Nanobody variants against a WXG100 family protein

The target is a WXG100 family type VII secretion target from Actinomycetes.

Target sequence: MAFKGADTDQLRQLASKLNNESSTINGIISQLNSAVSSVNWQGPDATRFKSDWTSTHVPALKNVASALSTASAAATKNASEQDSASG

Starting nanobody, numbered sequentially along the chain: QVQLVESGGGLVQAGGSLRLSCAASGSTFGIYNMGWYRQAPGKQRELVAAITSGGGTVYGDFVKGRFTISRGNAKNTVYLQMNSLSVEDTAVYYCAADSVEEPPEYAFYEDLWQYWGQGTQVTVSS

Predicted starting complex, target first:
């Protein structure tokens, strides 16, 4: 028997998981921001690290979280379209 | 996912006031920071003001007490009350939002904001 596009319960479970993991990544960033902000570290190396942290590393991590959130929205949309088609 | 819609821009005479609004929609769970940036023609985008879900605020130095940021009861709407406007305040004003808890000074790094609105034009005539 041919599969009829998608199992919408599984798509919604996937969407939920993707959204939860996006939030988990935002939490990791928050914890690391706290650690970087509180470290007792001075000098040119510390200045360069903190600059790289805010200009490069945090944006890269946020892009991952955003990608997971976007994927979650796509899975939800596909589940809704399948429900409408199966009507 | 998160969509930001600005309103309240327009034309105002110098010395006047405007109030900008921005509403976040979609999945607004976990929006921690909201704020306003502005960009005048030929200039880089700069922070106007930011506010956390706990109510902590940060302002750009050029604001000098003239603008006040506030946040609505549901924490997914932000307002900017702009008083004593001058021609130098003419710009496109952008709403921004972020789901990461960060030190207040991170508001000045525009690349750290996750979500952006389309902008609303504010024009101050002399």
């Amino acid at each position: 028997m041919a599969f009829k596009g998608a199992d919408t319960d599984q798509l919604r479970q996937l969407a939920s998981k993707l959204n939860n993991e996006s939030s988990t990544i935002n939490g990791i960033i928050s914890q690391l921001n706290s650690a970087v902000s509180s470290v007792n570290w001075q000098g040119p190396d510390a200045t360069r690290f903190k600059s790289d942290w805010t200009s490069t590393h945090v944006p890269a991590l946020k892009n991952v979280a955003s990608a997971l959130s976007t994927a979650s929205a796509a899975a939800t949309k596909n589940a809704s379209e399948q429900d409408s088609a199966s009507g | 996912q998160v969509q930001l819609v600005e309103s309240g821009g327009g034309l105002v005479q110098a010395g006047g006031s405007l109030r900008l609004s921005c509403a976040a929609s979609g999945s607004t769970f976990g929006i921690y920071n909201m704020g306003w940036y502005r960009q005048a023609p030929g200039k880089q985008r700069e922070l106007v003001a930011a506010i956390t879900s706990g109510g902590g605020t940060v302002y750009g130095d050029f604001v000098k007490g003239r603008f006040t940021i506030s946040r609505g009861n549901a924490k997914n709407t932000v307002y900017l009350q702009m008083n004593s406007l001058s021609v130098e305040d003419t710009a496109v004003y952008y709403c921004a939002a972020d789901s990461v808890e960060e030190p207040p000074e991170y508001a000045f790094y525009e690349d750290l904001w996750q979500y952006w609105g389309q902008g609303t034009q504010v024009t101050v005539s002399s």

All structures and binding effects here are computed rather than measured, and the predictions may be mistaken.

The first variant changes Glu102 to Asn in CDR3 of the starting nanobody, which serves as the reference until a variant outranks it. Glu102 forms a salt bridge with target Lys62. Predicted affinity is lower. The model cannot place Asn102 reliably, but a neutral amide cannot pair with the lysine's charge as a carboxylate does, which is a likely cost.

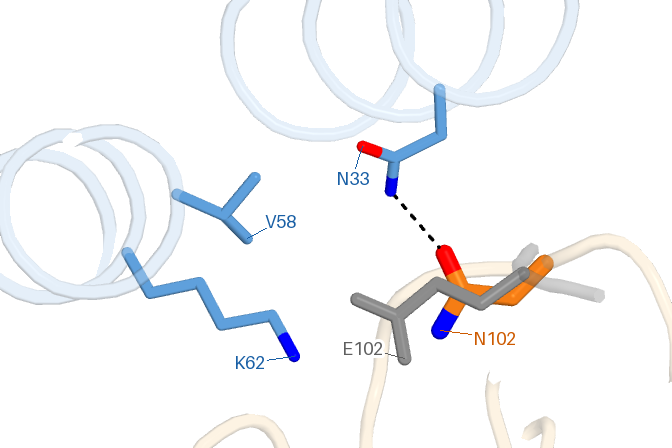
Glu102 to Asn, with the old side chain in gray, the new one in orange, and target Asn33, Val58 and Lys62 in blue. These views use one predicted model apiece and draw its polar contacts as dashes; the text counts only contacts that most of the models share.

Next comes Gln114 to His, also in CDR3, where the glutamine hydrogen bonds to target Asn26. This variant ranks lower, and the reference stays. The histidine's contacts are uncertain. Its ring can form hydrogen bonds, but may present them at a less suitable angle than the flexible glutamine does.

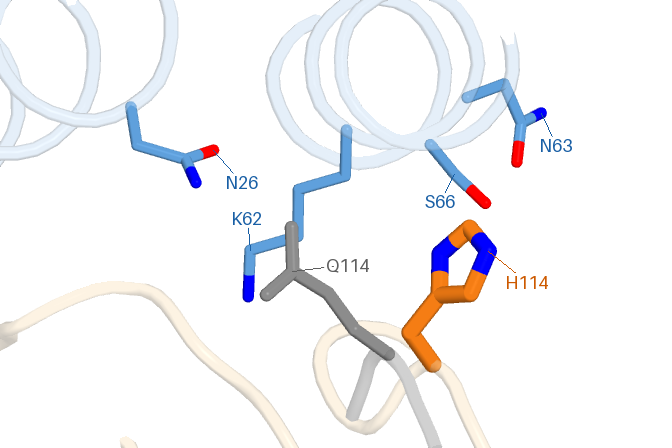
Gln114 to His beside target Asn26, Lys62, Asn63 and Ser66.

Glu102 to Thr returns to the CDR3 acid that pairs with target Lys62. Predicted binding is reduced, so glutamate is retained. No dependable geometry emerges for the threonine. Like asparagine, it is polar but shorter and uncharged, which suggests that polarity alone is not enough here.

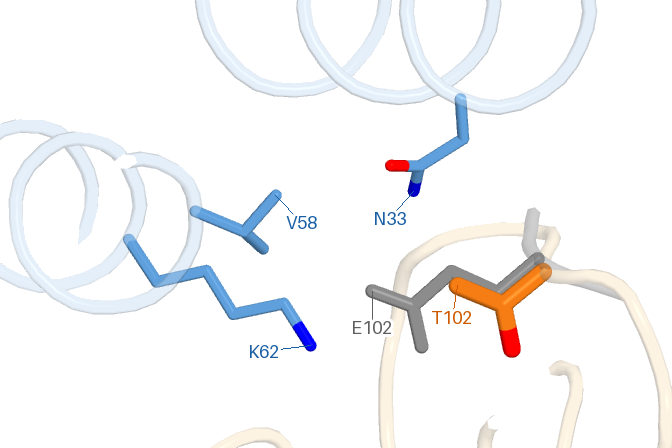
Glu102 to Thr with target Asn33, Val58 and Lys62.

Asp111 to Gln alters a CDR3 residue that has no consistent contact with the target. The replacement is computed to be favorable, and this variant becomes the reference. Gln111 hydrogen bonds to the backbone of target Thr54 and rests against target Pro59, while binder Gln114 loses its bond to target Asn26. The longer side chain probably spans a gap that aspartate cannot, and its amide can donate a hydrogen bond to a backbone carbonyl.

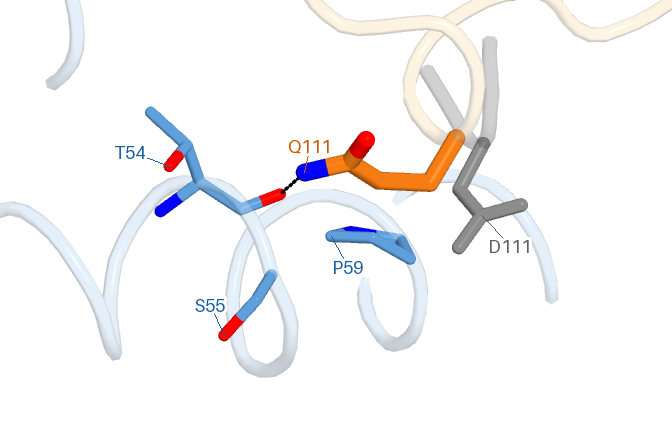
Asp111 to Gln near target Thr54, Ser55 and Pro59.

With Gln111 in place, the next replacement is Val100 to Asn. This CDR3 valine nestles among target Asn26, Ile29, Ser30 and Lys62. Predicted affinity is much lower, and valine stays. Where the asparagine would sit is unclear. A plausible explanation is that this patch of helical surface suits a compact nonpolar group, whereas an amide would shed water without finding adequate hydrogen bond partners.

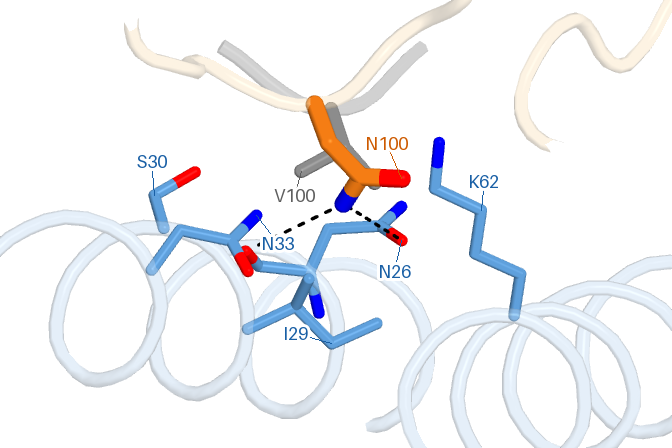
Val100 to Asn among target Asn26, Ile29, Ser30, Asn33 and Lys62.

Ser99 to Phe puts a large aromatic ring at a CDR3 position that only grazes target Asn26. Predicted binding is improved, and Phe99 is carried forward. The phenylalanine also makes just a glancing contact with Asn26, so direct packing does not explain the gain. The hydrogen bond from binder Gln114 to target Asn26 returns, which may reflect a change in how the loop sits.

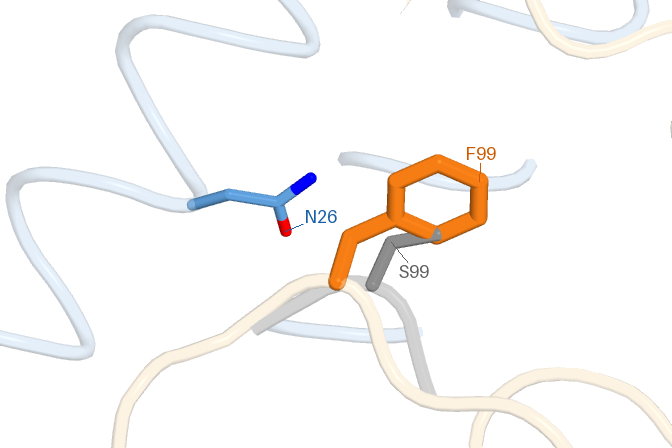
Ser99 to Phe next to target Asn26.

In CDR1, Phe29 to Tyr adds a hydroxyl to a ring that lies against target Asn19 and Ser23. The variant ranks higher and takes over as the reference. Tyr29 keeps no persistent target contact, but the backbone of binder Gln1, in the framework, gains a hydrogen bond to target Ser69. The benefit may come from a small shift of this part of the nanobody, since the tyrosine's own contacts do not account for it.

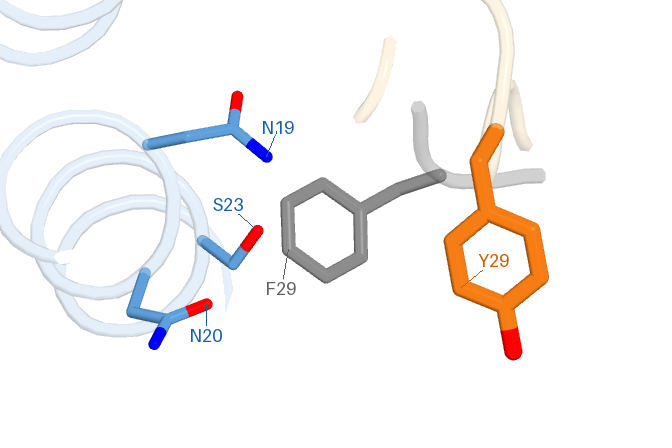
Phe29 to Tyr with target Asn19, Asn20 and Ser23.

The next variant combines Glu102 to Tyr, Pro103 to Asp and Tyr106 to Leu, all in CDR3. In the reference, Glu102 hydrogen bonds to target Asn33 as well as pairing with target Lys62, Pro103 brushes target Asn33 and Ser37, and Tyr106 lies across target Asn33 and Thr54. The combination is expected to be a much weaker binder and is dropped. None of the new residues is placed with confidence. Losing the charge pair, the proline's rigidity and the ring at 106 could each matter, and their shares cannot be separated.

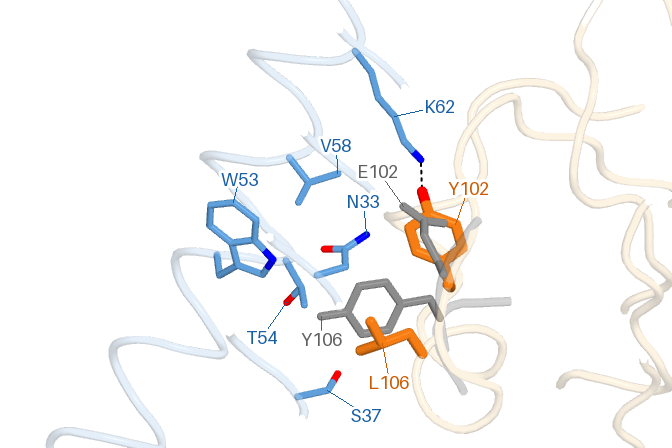
Glu102 to Tyr and Tyr106 to Leu with target Asn33, Ser37, Trp53, Thr54, Val58 and Lys62.

Tyr115 to Val shrinks a residue at the end of CDR3 that lightly touches target Ser66 and Ser69. Predicted binding is reduced, leaving the reference as it is. Val115 has no regular contact with the target, and the hydrogen bonds from binder Gln1 to target Ser69 and from binder Gln114 to target Asn26 disappear. The tyrosine may therefore help position its neighbors despite making little contact itself.

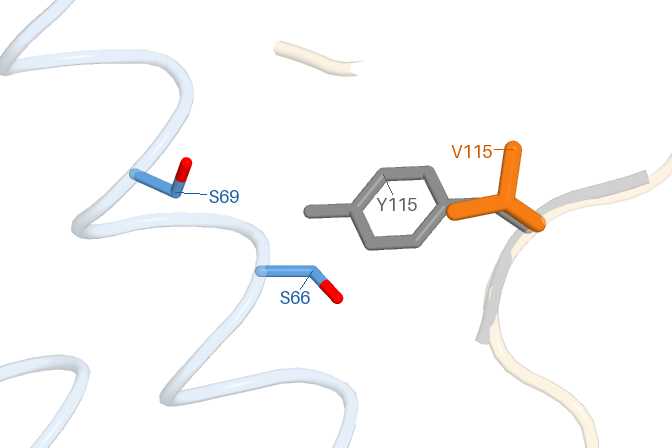
Tyr115 to Val beside target Ser66 and Ser69.

Glu102 to Asn is now made in the reference carrying Tyr29, Phe99 and Gln111, where the glutamate engages both Asn33 and Lys62 of the target. The variant ranks far lower and is set aside. Asn102 preserves the hydrogen bond to Asn33 but not the salt bridge to Lys62, and binder Leu112 loses contact with target Thr54. Because the hydrogen bond survives, the charge pair looks like the more important of the glutamate's roles.

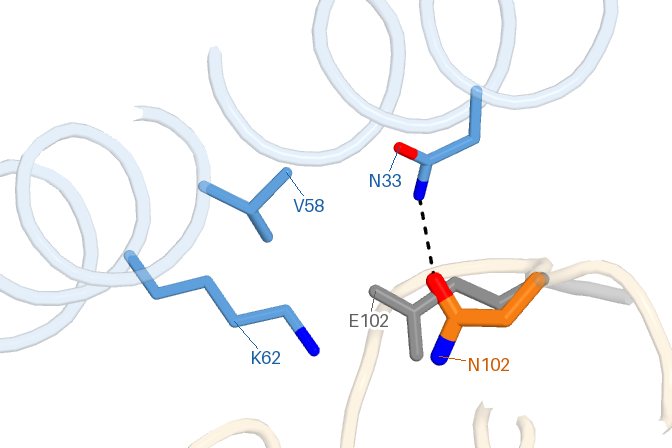
Glu102 to Asn shown with target Asn33, Val58 and Lys62.

Tyr106 to Leu, this time alone, replaces the CDR3 ring that covers target Asn33 and Thr54. It is computed to be unfavorable, and tyrosine remains. Of that pair, Leu106 reaches only Thr54. Elsewhere, binder Ser27 gains a hydrogen bond to target Asn19, binder Phe99 settles against target Asn26, and the backbone of binder Glu101 bonds to target Asn33. Against this, binder Glu102 loses its bond to Asn33, and binder Gln111 and Leu112 lose their hold on Thr54. The smaller side chain seems to leave the loop less well seated, despite the added contacts.

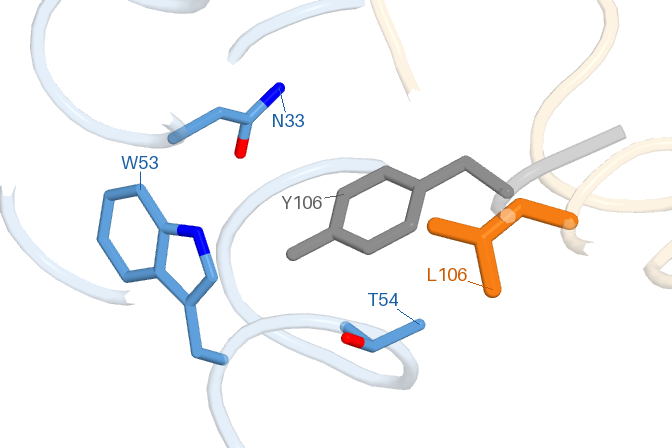
Tyr106 to Leu with target Asn33, Trp53 and Thr54.

Gly56 to Ser falls in CDR2, at a position without any lasting target contact. Predicted binding is essentially unchanged, and the reference keeps glycine. The serine does not engage the target either, consistent with a site outside the interface that tolerates a small side chain.

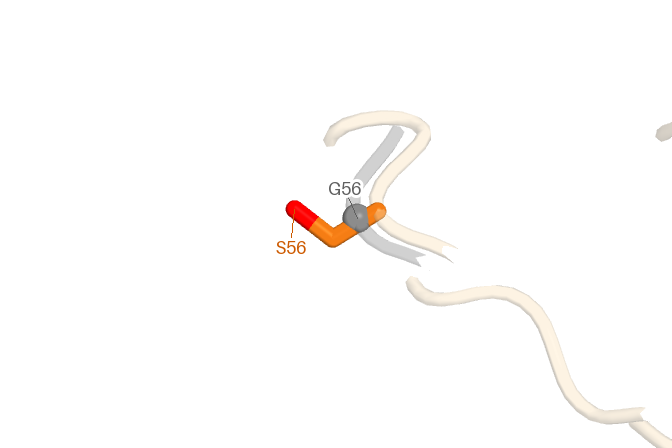
Gly56 to Ser, with no target residue near enough to be drawn.

Asp98 to Leu, Gln111 to Tyr and Leu112 to Phe are made together in CDR3. Asp98 forms a salt bridge with target Lys62, and Gln111 bonds to the backbone of target Thr54. Leu112 sits against target Thr54, Val58 and Pro59, with its own backbone hydrogen bonded to Lys62. Predicted affinity is far lower, so none is kept. The new residues have no reliable modelled arrangement. Removing a charge pair and crowding the helix with larger rings are both plausible causes, but no single replacement can be blamed.

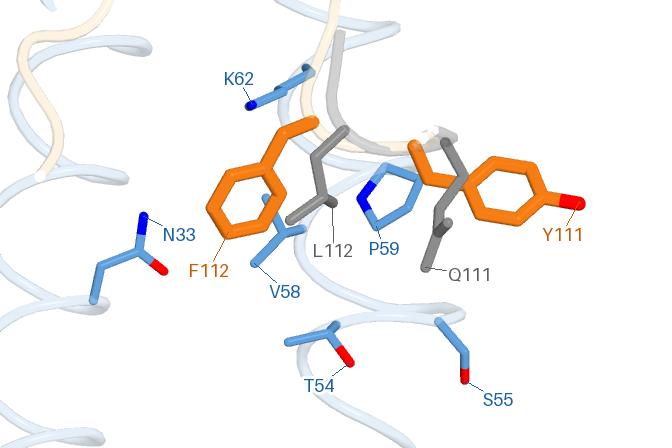
Leu112 to Phe and Gln111 to Tyr, laid onto the reference's pose, with target Asn33, Thr54, Ser55, Val58, Pro59 and Lys62.

Another variant joins Gly56 to Ser in CDR2 with Ala107 to Leu and Tyr109 to Leu in CDR3. Gly56 and Ala107 make no sustained target contact, and Tyr109 just skims target Thr54. This variant is expected to be a stronger binder, and all three replacements enter the reference. Leu109 now fits against Thr54, while Ser56 and Leu107 stay off the target. Binder Pro103 also closes onto target Asn33 and Ser37, and binder Glu105 gains a hydrogen bond to Ser37. Since Ser56 alone makes little difference, the gain probably comes from one or both leucines reseating the loop.

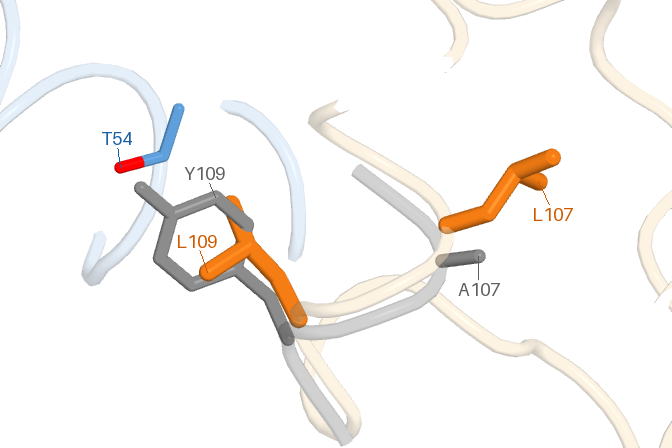
Tyr109 to Leu and Ala107 to Leu with target Thr54.

Tyr106 to Leu is repeated in this new reference, where the ring still meets target Asn33 and Thr54. Predicted binding is greatly reduced, and the replacement is discarded. Here Leu106 holds Asn33 and misses Thr54, while binder Pro103 loses its packing against target Asn33 and Ser37. In both backgrounds leucine alone covers only part of the tyrosine's footprint, suggesting that the ring's breadth matters.

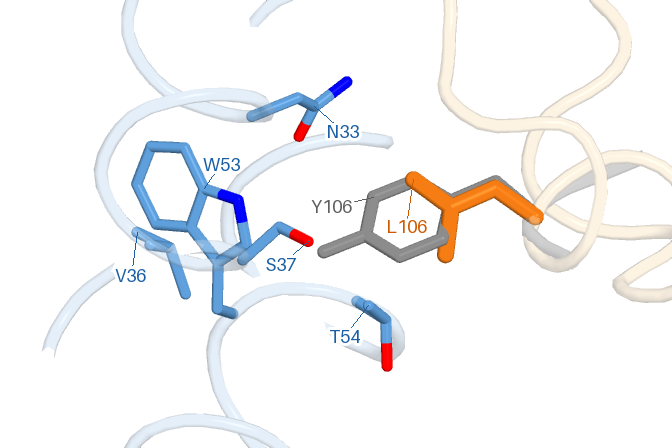
Tyr106 to Leu among target Asn33, Val36, Ser37, Trp53 and Thr54.

Tyr106 to Phe, Leu112 to Val and Tyr115 to Phe form a set of conservative CDR3 replacements. Tyr106 contacts target Asn33 and Thr54, Leu112 leans on target Val58 and Pro59 and bonds through its backbone to target Lys62, and Tyr115 grazes target Ser66 and Ser69. The set ranks lower and is not adopted. Phe106 keeps the tyrosine's partners and adds target Trp53, and Phe115 retains only a faint contact with Ser66. Val112 keeps the backbone bond but no longer reaches Val58 or Pro59. That lost packing is a likely cost, although the missing hydroxyls may also contribute.

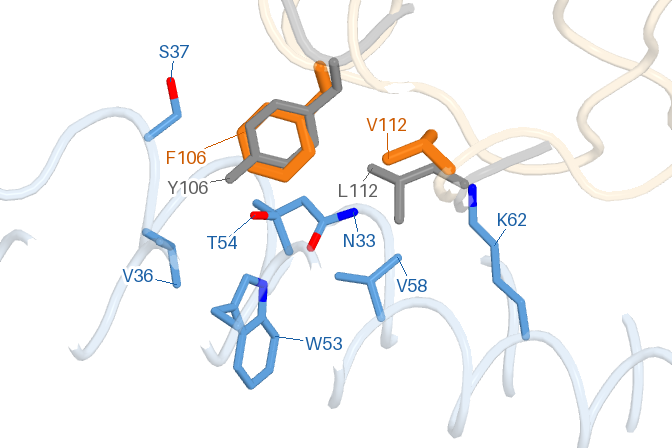
Tyr106 to Phe and Leu112 to Val with target Asn33, Val36, Ser37, Trp53, Thr54, Val58 and Lys62.

Asp98 to Gly removes a CDR3 side chain that forms a salt bridge with target Lys62. The replacement is computed to be unfavorable, so aspartate stays. Gly98 has no stable contact with the target. The missing charge pair is the simplest explanation, perhaps compounded by a more flexible loop base.

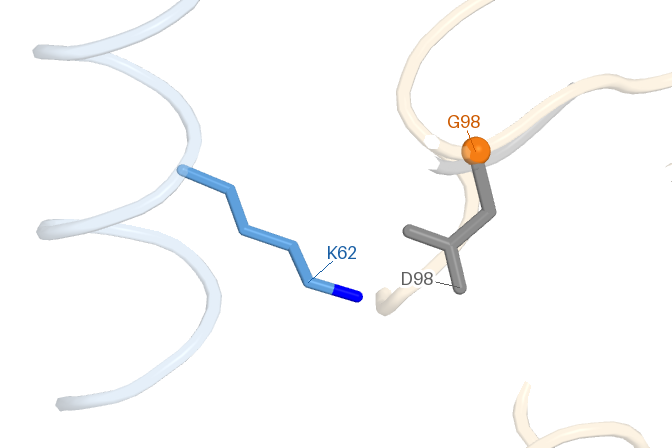
Asp98 to Gly beside target Lys62.

The best design overall carries Phe29 to Tyr, Gly56 to Ser, Ser99 to Phe, Ala107 to Leu, Tyr109 to Leu and Asp111 to Gln. It ranks far higher than the starting nanobody, and its interface is predicted with confidence.

Final sequence: QVQLVESGGGLVQAGGSLRLSCAASGSTYGIYNMGWYRQAPGKQRELVAAITSGGSTVYGDFVKGRFTISRGNAKNTVYLQMNSLSVEDTAVYYCAADFVEEPPEYLFLEQLWQYWGQGTQVTVSS

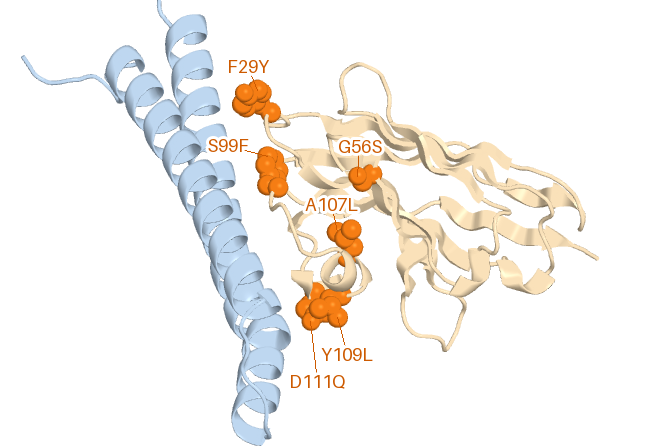
The whole final complex, with the target in pale blue, the binder in pale orange and the side chains that differ from the start as orange spheres.

Against this target, the predictions favor a binder that lays CDR3 across the helices and surrounds target Lys62. That lysine pairs with the acids at binder positions 98 and 102 and hydrogen bonds to the backbone of binder Leu112. Around it, the preferred binder side chains are a compact nonpolar valine at 100 against target Asn26, Ile29 and Ser30, a broad aromatic ring at 106 spanning target Asn33 and Thr54, and a leucine at 112 long enough to reach target Val58 and Pro59. Glutamine is favored over aspartate at 111, where it bonds to the backbone of target Thr54.

The highest-ranked design also sets binder Leu109 against target Thr54, and binder Pro103 and Glu105 against target Ser37, though these contacts arrive together and their separate worth is unknown. Binder Tyr29, Phe99 and Tyr115 are favored with little direct contact, possibly because they position other residues. The changes to avoid, by these predictions, are neutralizing either acid that meets Lys62, putting a polar amide at 100, trading the rings at 106 or 115 for smaller aliphatic groups, and placing histidine at 114. Resizing Leu112 also looks unfavorable, though that evidence comes only from combined replacements.